# Nanobody against a YlbF family regulator: swap-by-swap notes

The site on this target is a mixed surface of helices. Greasy side chains sit among polar and charged ones, and both signs of charge lie close together. A binder has to cover the nonpolar patches without stranding the charges beside them.

The target is a YlbF family regulator from a Spirochaetota bacterium; the sequence used may be a single domain of it. The binder is a nanobody, whose loops CDR1, CDR2 and CDR3 do most of the reaching. Its residues are numbered sequentially along the chain, not by an antibody scheme. The binding outcomes below, like the structures, are computational predictions, not measurements.

Target sequence: MSDIEDIKQKAYELANSIAEHPVATRYFSLLQQMNEDEEALQLLSRLVEHGKKLNQKMESGEIDIENDPVSVELREALIEKPLVKEFVTAQNEYLGLIKEIMEILHHRLNP

Starting binder sequence: DVQLQASGGGSVQAGGSLRLSCVASQNVSDYTALGWYRQVPGSQRERVALILQGLLFYAGSVEGRFTISRDNAKNSIYLQMNNLKPEDSAVYYCRALGRHSYWGQGTQVTVSS

Modelled complex:
Amino acid sequence: MSDIEDIKQKAYELANSIAEHPVATRYFSLLQQMNEDEEALQLLSRLVEHGKKLNQKMESGEIDIENDPVSVELREALIEKPLVKEFVTAQNEYLGLIKEIMEILHHRLNP
Amino acid sequence: DVQLQASGGGSVQAGGSLRLSCVASQNVSDYTALGWYRQVPGSQRERVALILQGLLFYAGSVEGRFTISRDNAKNSIYLQMNNLKPEDSAVYYCRALGRHSYWGQGTQVTVSS
Repeated sequence: MSDIEDIKQKAYELANSIAEHPVATRYFSLLQQMNEDEEALQLLSRLVEHGKKLNQKMESGEIDIENDPVSVELREALIEKPLVKEFVTAQNEYLGLIKEIMEILHHRLNP
Repeated sequence: DVQLQASGGGSVQAGGSLRLSCVASQNVSDYTALGWYRQVPGSQRERVALILQGLLFYAGSVEGRFTISRDNAKNSIYLQMNNLKPEDSAVYYCRALGRHSYWGQGTQVTVSS
């Protein structure tokens, strides 16, 4: 087995370990639930688009998020549809794990 | 607002294949979800396939026969349909899910026995 193929095999083993970790299993389980729930998908899309709009308002100096009508509506929708909040939380945790792994690789390869 | 242009429909005999294409006016990588839906007259649209967070989901009736894909360079979404059955006859719509649901115009698929 070539040295390159050995490196690839270790990458598969790492991926398997990640896939079995509760952070990953929770994320992928919630992703499947999102896939099965059209209302949740639409709410997630509204949340993502509103986040982009808030960034634009912050760049222009508009910062009254507490009284923004869309922000208020979305907060109430998230209370009624907790799956979306659970998914975003799980996604952040999963992506955080992936980021830490990538940082380990970067540190070891660029001392 | 994105504009979606679907194409590739047609008539085919059972067991045949078709490939649907959908060209978007904006970068398809910017959308939370991308999908293909179909509708038989008198029924609601049903989801056939979805790309969500880079993962692919299929309706049970088409799994193993249909493949959704995207080409970000061409701002396009595809549906490869193999081993077609008369039950697959419908108008097929592509969808991009962003601020709103954006739909292409339909393309007719007719599968004869």

On the target, the nonpolar part of the site includes F28, L31, L41, L44 and F87, with Q42, E38, E49, R46 and K52 among them. The starting binder could not be placed reliably there, so it offers no trustworthy contacts. Each step below made one or more swaps in the parent, meaning the best design so far.

## 1. D to E at 30, T to I at 32, F to I at 57, R to N at 95

This step made two swaps in CDR1 (D to E at position 30, T to I at position 32), one in CDR2 (F to I at position 57) and one in CDR3 (R to N at position 95). The combination was disfavored by the calculation, and the parent stayed. Three of the swaps changed the chemistry: T32 lost its hydroxyl, F57 its aromatic ring and R95 its positive charge. With no dependable placement before or after, the contacts cannot say which of them mattered.

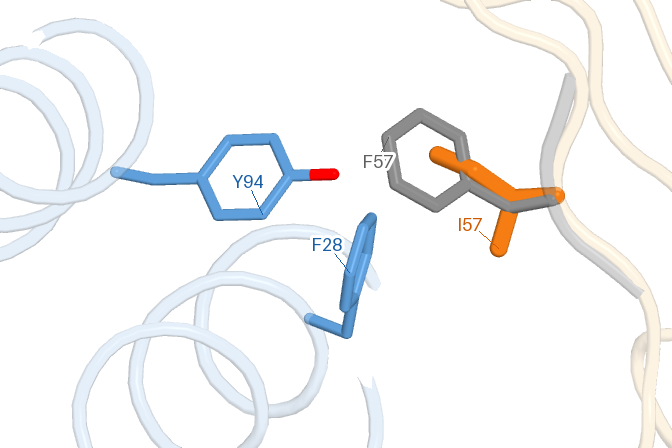
Close-up of F to I at position 57, old side chain gray, new one orange and target residues F28 and Y94 blue, with the old binder laid onto the new pose. Dashes in these pictures mark polar contacts in a single prediction; the text follows the consensus of the predictions, so the two can differ.

## 2. F to H at 57

Here F to H at position 57, in CDR2, was tested alone. The calculation disfavored it, so the parent was kept. Histidine is also a ring, but a smaller and more polar one, which may suit a greasy surface less well. That remains a guess, since neither version was placed reliably.

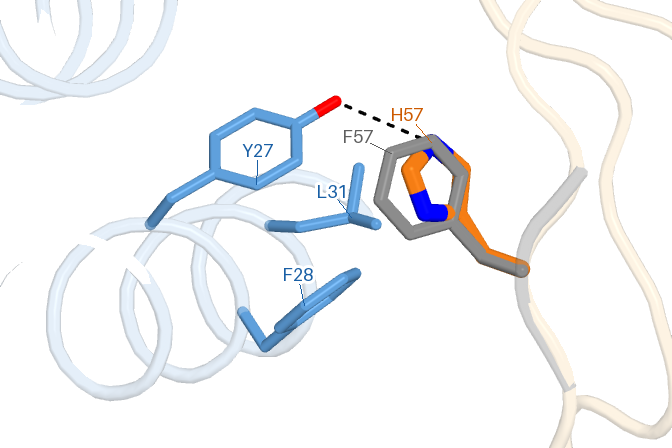
Close-up of F to H at position 57 with target residues Y27, F28 and L31, the old binder laid onto the new pose.

## 3. F to I at 57, R to I at 95

Isoleucine went in at two places, F to I at position 57 in CDR2 and R to I at position 95 in CDR3. Again the result was disfavored by the calculation and was not carried forward. The first swap kept a nonpolar side chain but gave up the ring; the second removed a positive charge. Either loss could have hurt, and no reliable contacts separate them.

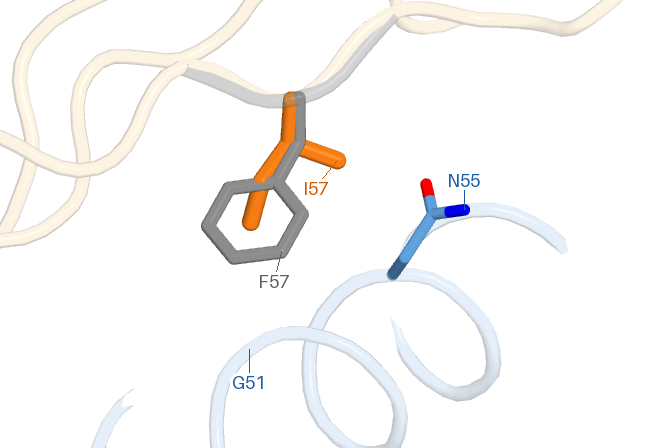
Close-up of F to I at position 57 with target residues G51 and N55, the old binder laid onto the new pose.

## 4. L to G at 52, L to N at 97

L to G at position 52 (CDR2) and L to N at position 97 (CDR3) each took away a nonpolar side chain. Together they were disfavored by the calculation, leaving the parent in place. Less greasy surface to bury is a plausible cause, though there was no dependable pose to confirm it.

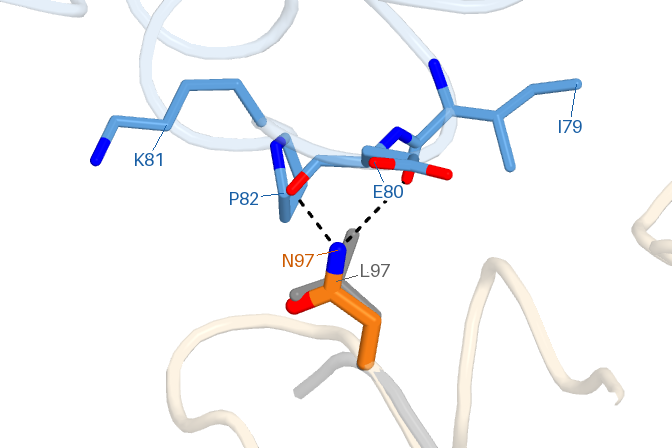
Close-up of L to N at position 97 with target residues I79, E80, K81 and P82, the old binder laid onto the new pose.

## 5. D to E at 30

D to E at position 30, in CDR1, was tried by itself. The calculation was indifferent to it, and the parent was retained. The swap keeps the negative charge and only lengthens the side chain, which probably explains the small effect.

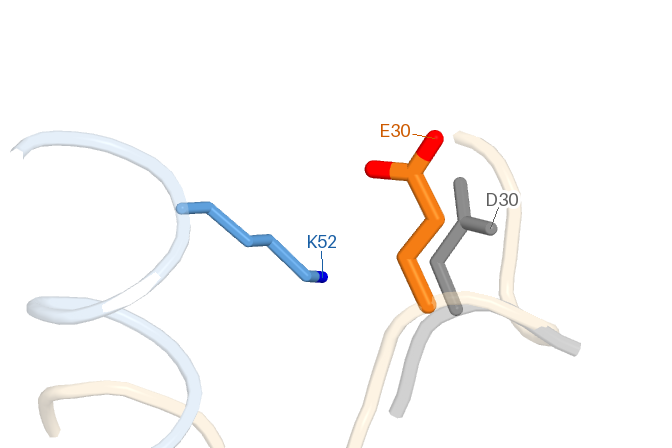
Close-up of D to E at position 30 with target residue K52.

## 6. F to P at 57, G to L at 98

This step paired F to P at position 57 in CDR2 with G to L at position 98 in CDR3. The pair was disfavored by the calculation and dropped. Proline removes the ring and stiffens the chain, while leucine puts bulk where there was none. Without a reliable placement, the blame cannot be divided.

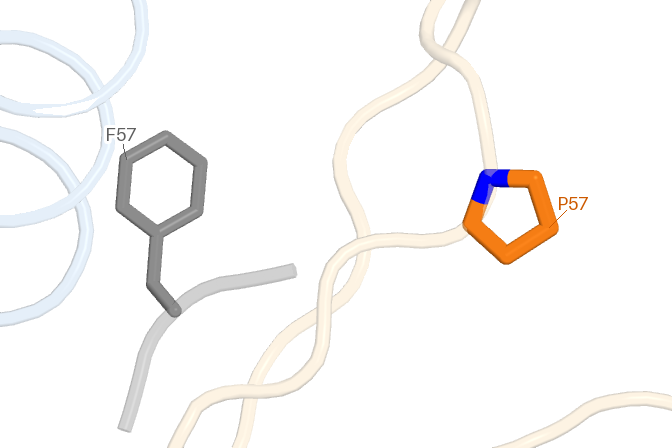
Close-up of F to P at position 57, the old binder laid onto the new pose, with no target residue close enough to be drawn.

## 7. G to Y at 98

A single swap, G to Y at position 98, put a large aromatic side chain into CDR3. It too was disfavored by the calculation, and the parent did not change. Glycine is small and flexible, so the added bulk may have restricted the loop, but no dependable contacts were available to test this.

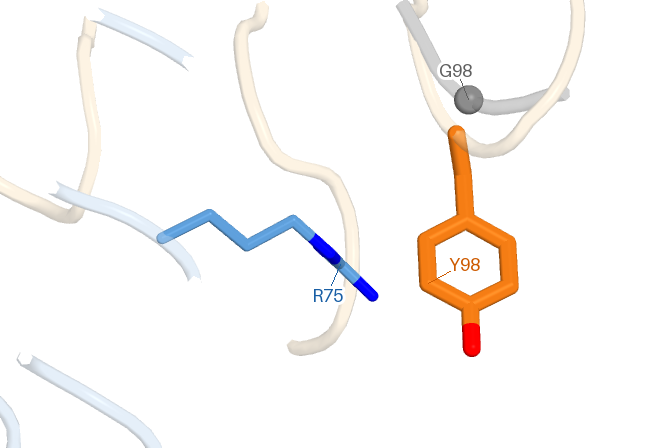
Close-up of G to Y at position 98 with target residue R75, the old binder laid onto the new pose.

## 8. L to T at 97, H to Y at 100

Two CDR3 swaps were made together, L to T at position 97 and H to Y at position 100. The calculation favored them by a wide margin, and the result became the new parent. T97 only grazed the target's S45, and Y100 held no lasting contact, so their own contacts do not explain so large a gain. Nor can it be assigned to one of them. What did change was that the binder now had a predicted placement whose contacts could be read.

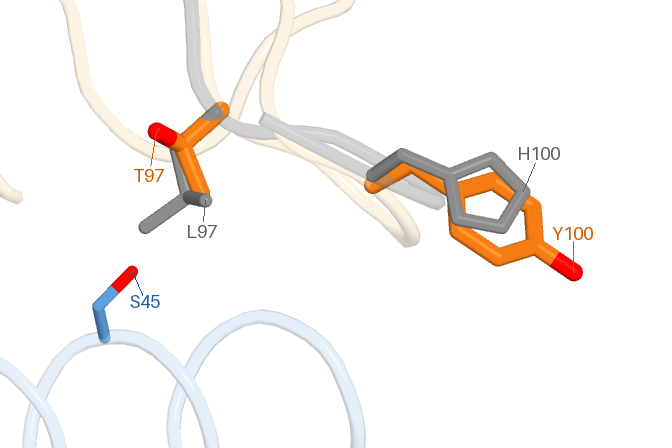
Close-up of L to T at position 97 and H to Y at position 100 with target residue S45, the old binder laid onto the new pose.

## 9. D to Y at 30, T to H at 32, F to N at 57, T to A at 97

Four swaps were made in the new parent: D to Y at position 30, T to H at position 32, F to N at position 57 and T to A at position 97. The set was strongly disfavored by the calculation, and the parent stood. In the parent, D30 lay near the target's K52 and T97 near S45, both only lightly. T32 packed against S45 and V48 and hydrogen-bonded to E49, while F57 covered L31, N35 and L41. The reliable placement vanished with the swaps. Polar asparagine is a poor substitute for phenylalanine beside two leucines, which may be part of the reason.

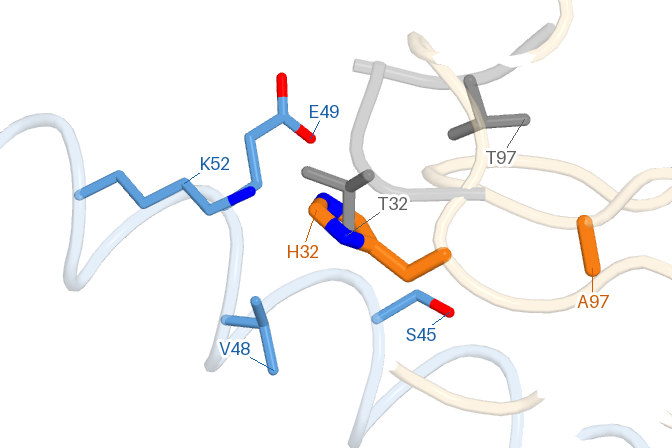
Close-up of T to H at position 32 and T to A at position 97 with target residues S45, V48, E49 and K52.

## 10. D to E at 30, Y to W at 31, Y to N at 58, G to S at 98

The swaps were D to E at position 30 and Y to W at position 31 in CDR1, Y to N at position 58 in CDR2, and G to S at position 98 in CDR3. They were heavily disfavored by the calculation, so nothing was carried forward. The parent's D30 and Y31 had only brushed K52, and G98 had only brushed E49. Y58 gave a hydrogen bond to N35 from its backbone, which a change of side chain need not abolish. These contacts do not account for the loss of a dependable pose.

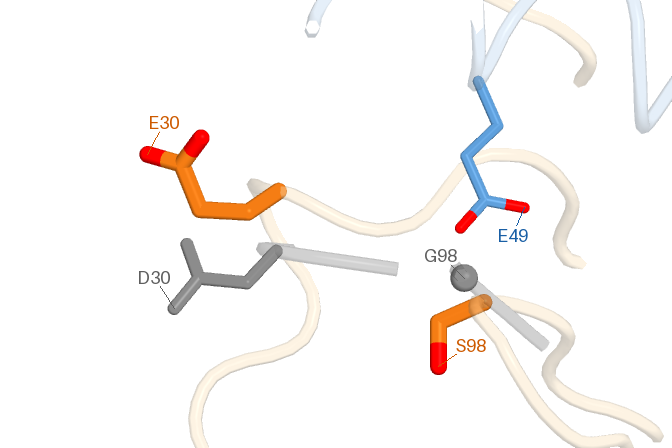
Close-up of D to E at position 30 and G to S at position 98 with target residue E49.

## 11. F to Y at 57

F to Y at position 57, alone, adds a single hydroxyl to the ring. Small as it looks, it was strongly disfavored by the calculation, and the parent kept its phenylalanine. F57 had been packed against the target's L31, N35 and L41, and with tyrosine no reliable pose remained. A likely reason is that the polar hydroxyl is costly to bury against leucines.

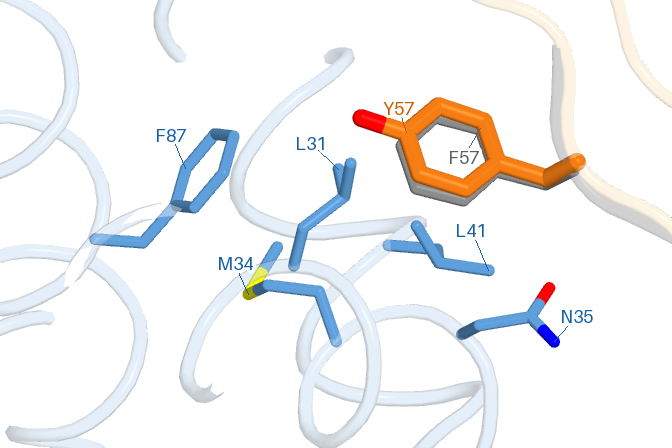
Close-up of F to Y at position 57 with target residues L31, M34, N35, L41 and F87, the variant laid onto the earlier design's pose.

## 12. Y to F at 31, T to S at 32, Q to M at 53, T to M at 97

This step combined Y to F at position 31, T to S at position 32, Q to M at position 53 and T to M at position 97. The calculation rated it level with the parent, which was kept. The binder had moved to a different part of the target, however. S32 now packed on I65 and hydrogen-bonded to E66, M53 left V48 for L47 and S71, and M97 left S45 for M58. F31 lost the light touch on K52. Because the whole pose differed, the tie says little about any one swap at the original site.

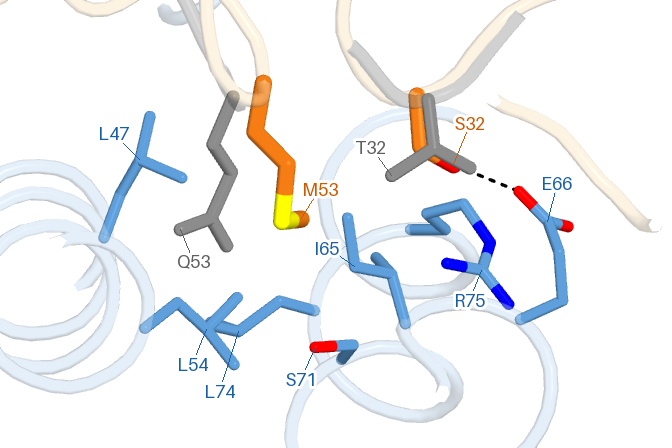
Close-up of T to S at position 32 and Q to M at position 53 with target residues L47, L54, I65, E66, S71, L74 and R75, the old binder laid onto the new pose.

## 13. T to S at 32, Q to T at 53, F to N at 57, R to W at 99

T to S at position 32, Q to T at position 53, F to N at position 57 and R to W at position 99 were made at once. The calculation strongly disfavored them, and the parent remained. R99 had sat close to the target's K53, a meeting of like charges that tryptophan would remove. Any benefit from that was outweighed, perhaps by polar asparagine replacing F57 against L31 and L41. The contacts of T32 with S45, V48 and E49, and of Q53 with V48, were no longer reliably modelled either.

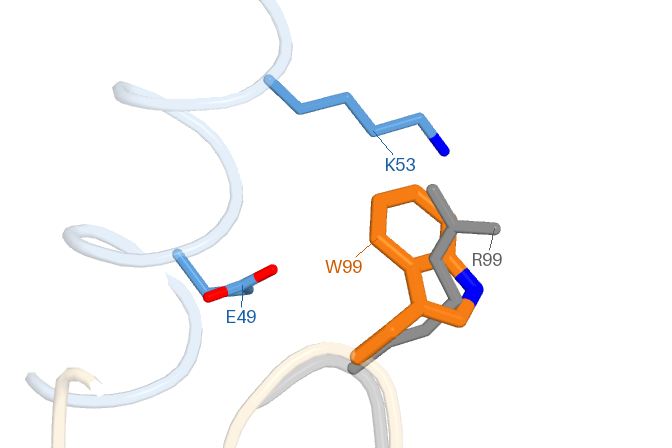
Close-up of R to W at position 99 with target residues E49 and K53, the variant laid onto the earlier design's pose.

## 14. T to G at 32, Y to G at 58

Glycine replaced two residues, T to G at position 32 in CDR1 and Y to G at position 58 in CDR2. This was strongly disfavored by the calculation and went no further. Glycine has no side chain with which to repeat T32's packing on S45 and V48 or its hydrogen bond to E49, a probable contributor. Y58 had bonded to N35 through its backbone, so its role is harder to judge.

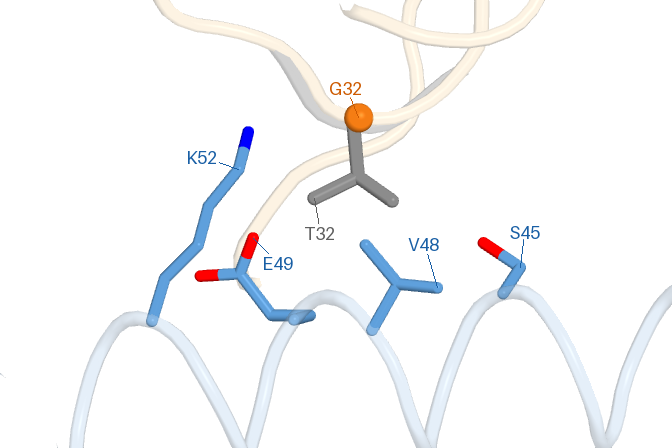
Close-up of T to G at position 32 with target residues S45, V48, E49 and K52, the variant laid onto the earlier design's pose.

## 15. A to V at 33

One CDR1 swap, A to V at position 33, added a little nonpolar bulk. It was strongly disfavored by the calculation, and the parent held its alanine. A33 made only slight contact with the target's S45, so no major contact was at stake. Valine may simply have been too large for the space, though the pose was lost and cannot show it.

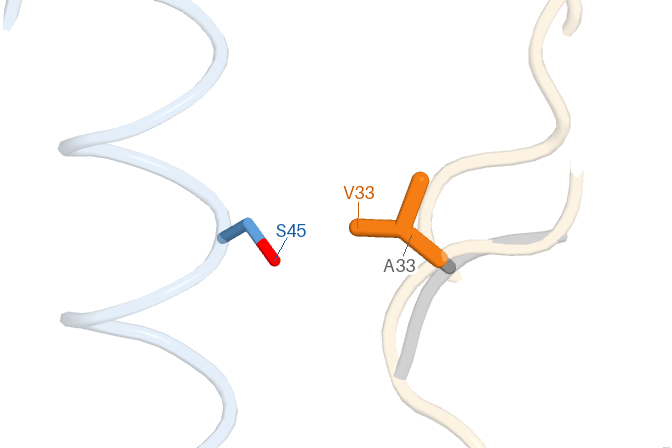
Close-up of A to V at position 33 with target residue S45, the variant laid onto the earlier design's pose.

## 16. Y to F at 31, T to V at 32, L to N at 55, F to Y at 57

The swaps were Y to F at position 31, T to V at position 32, L to N at position 55 and F to Y at position 57. Together they were strongly disfavored by the calculation, and the parent was unchanged. Valine cannot form the side-chain hydrogen bond that T32 made to E49, and asparagine is a polar replacement for L55, which had packed on F87. Yet F to Y at position 57 had already done as badly alone in this same parent, so it may be enough to explain the result.

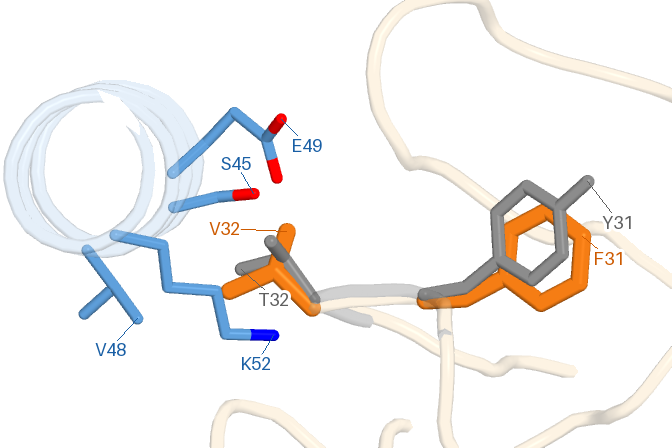
Close-up of T to V at position 32 and Y to F at position 31 with target residues S45, V48, E49 and K52, the variant laid onto the earlier design's pose.

## 17. D to Y at 30, Q to L at 53, L to Y at 55, R to H at 99

This step made D to Y at position 30, Q to L at position 53, L to Y at position 55 and R to H at position 99. The calculation favored the set, which became the new parent. The binder shifted on the site. Y30 packed on E49 and K52 and bonded to K52 through its backbone, where D30 had only grazed K52. L53 exchanged V48 for F87, and Y55 exchanged F87 for F28 and L31. H99 replaced an arginine that had sat near the like-charged K53; it packed on R46 and made backbone hydrogen bonds to Q42 and E49. There were costs: T32 gave up V48 and its bond to E49, though it gained L44. More aromatic and nonpolar cover probably helped, but the four swaps cannot be ranked.

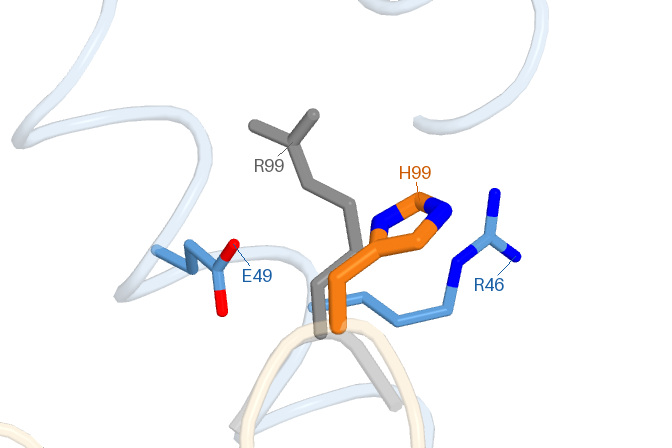
Close-up of R to H at position 99 with target residues R46 and E49, the old binder laid onto the new pose.

## 18. T to M at 97

T to M at position 97, in CDR3, was the only swap. It was favored by the calculation and was carried forward as the parent. T97 had packed on L41, Q42 and S45; M97 kept the first two and released S45. Methionine's longer, nonpolar side chain probably suits L41 better. The gain came despite lost packing elsewhere, by A33 and L50 on L41 and by L52 on M34, so a tally of contacts would not have predicted it.

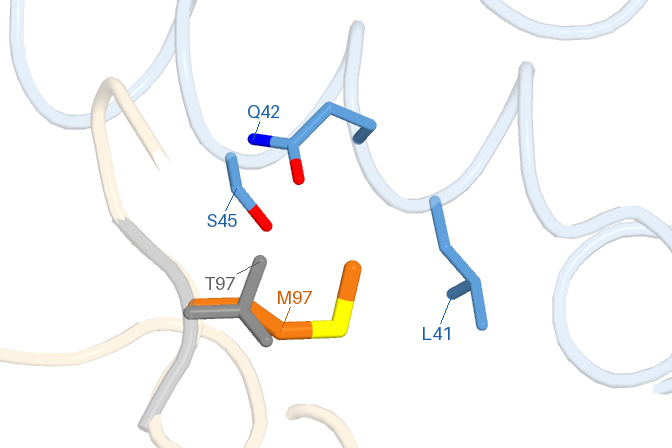
Close-up of T to M at position 97 with target residues L41, Q42 and S45.

## 19. T to L at 32, Y to L at 55, G to N at 98, S to A at 101

The swaps were T to L at position 32, Y to L at position 55, G to N at position 98 and S to A at position 101. As a group they were strongly disfavored by the calculation, and the parent stayed. It had T32 on L44 and S45, Y55 on F28 and L31, a backbone hydrogen bond from G98 to Q42, and another bond to Q42 from S101. Alanine has no hydroxyl to repeat that last bond, one likely loss among several that cannot be separated.

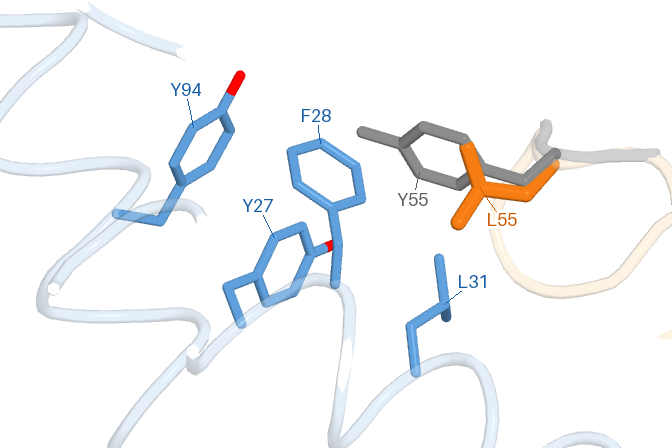
Close-up of Y to L at position 55 with target residues Y27, F28, L31 and Y94, the variant laid onto the earlier design's pose.

## The best design and what this target wants

The overall best was the design from step 18, favored by a wide margin over the start and given a confident predicted interface.

Final binder sequence: DVQLQASGGGSVQAGGSLRLSCVASQNVSYYTALGWYRQVPGSQRERVALILLGYLFYAGSVEGRFTISRDNAKNSIYLQMNNLKPEDSAVYYCRAMGHYSYWGQGTQVTVSS

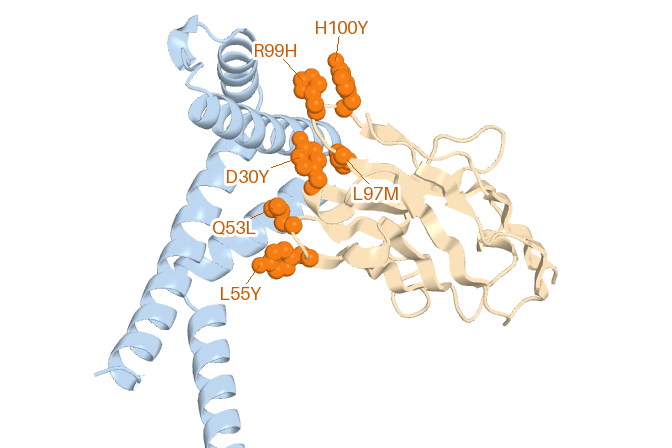
The whole final complex, target pale blue and binder pale orange, with the side chains that differ from the start as orange spheres.

The clearest lesson concerned position 57. The predictions favor phenylalanine there, packed on the target's L31, Q32 and N35. Histidine and tyrosine were each disfavored alone, and isoleucine, proline and asparagine were disfavored in company. Around it, L52 covered L31, N35 and L41, L53 covered F87, and Y55 covered F28 and L31. Nonpolar or aromatic side chains appear to suit these CDR2 positions, although none of the three was tested alone.

In CDR3, methionine at position 97 was favored over threonine by a single swap, resting on L41 and Q42. Position 98 is best left as glycine: tyrosine alone was disfavored in the starting design, and every other replacement was disfavored in a group. G98 and H99 both used their backbones to bond to Q42, and H99 also reached E49. S101 added a bond to Q42 and is worth keeping, with the caution that its only replacement came alongside others.

The target's E38 calls for positive charge. R47 and R95 formed salt bridges with it in the final model, and Y37 a hydrogen bond. R47 and Y37 were never varied, while both replacements of R95 were disfavored among other swaps. Positive charge may be less welcome near K53, where R99 had sat, though tryptophan there did not rescue its group.

In CDR1, tyrosine at position 30 lay well against E49 and K52, but it was favored in one group and disfavored in another. Small, polar T32 fitted beside L44 and S45, and no replacement improved on it, always with other swaps present. A33 should stay small, since valine alone was strongly disfavored. Overall, the predictions favor a greasy, partly aromatic CDR2, glycine kept at position 98 and arginines facing E38, and they advise against polar groups at position 57 and added bulk at positions 33 and 98.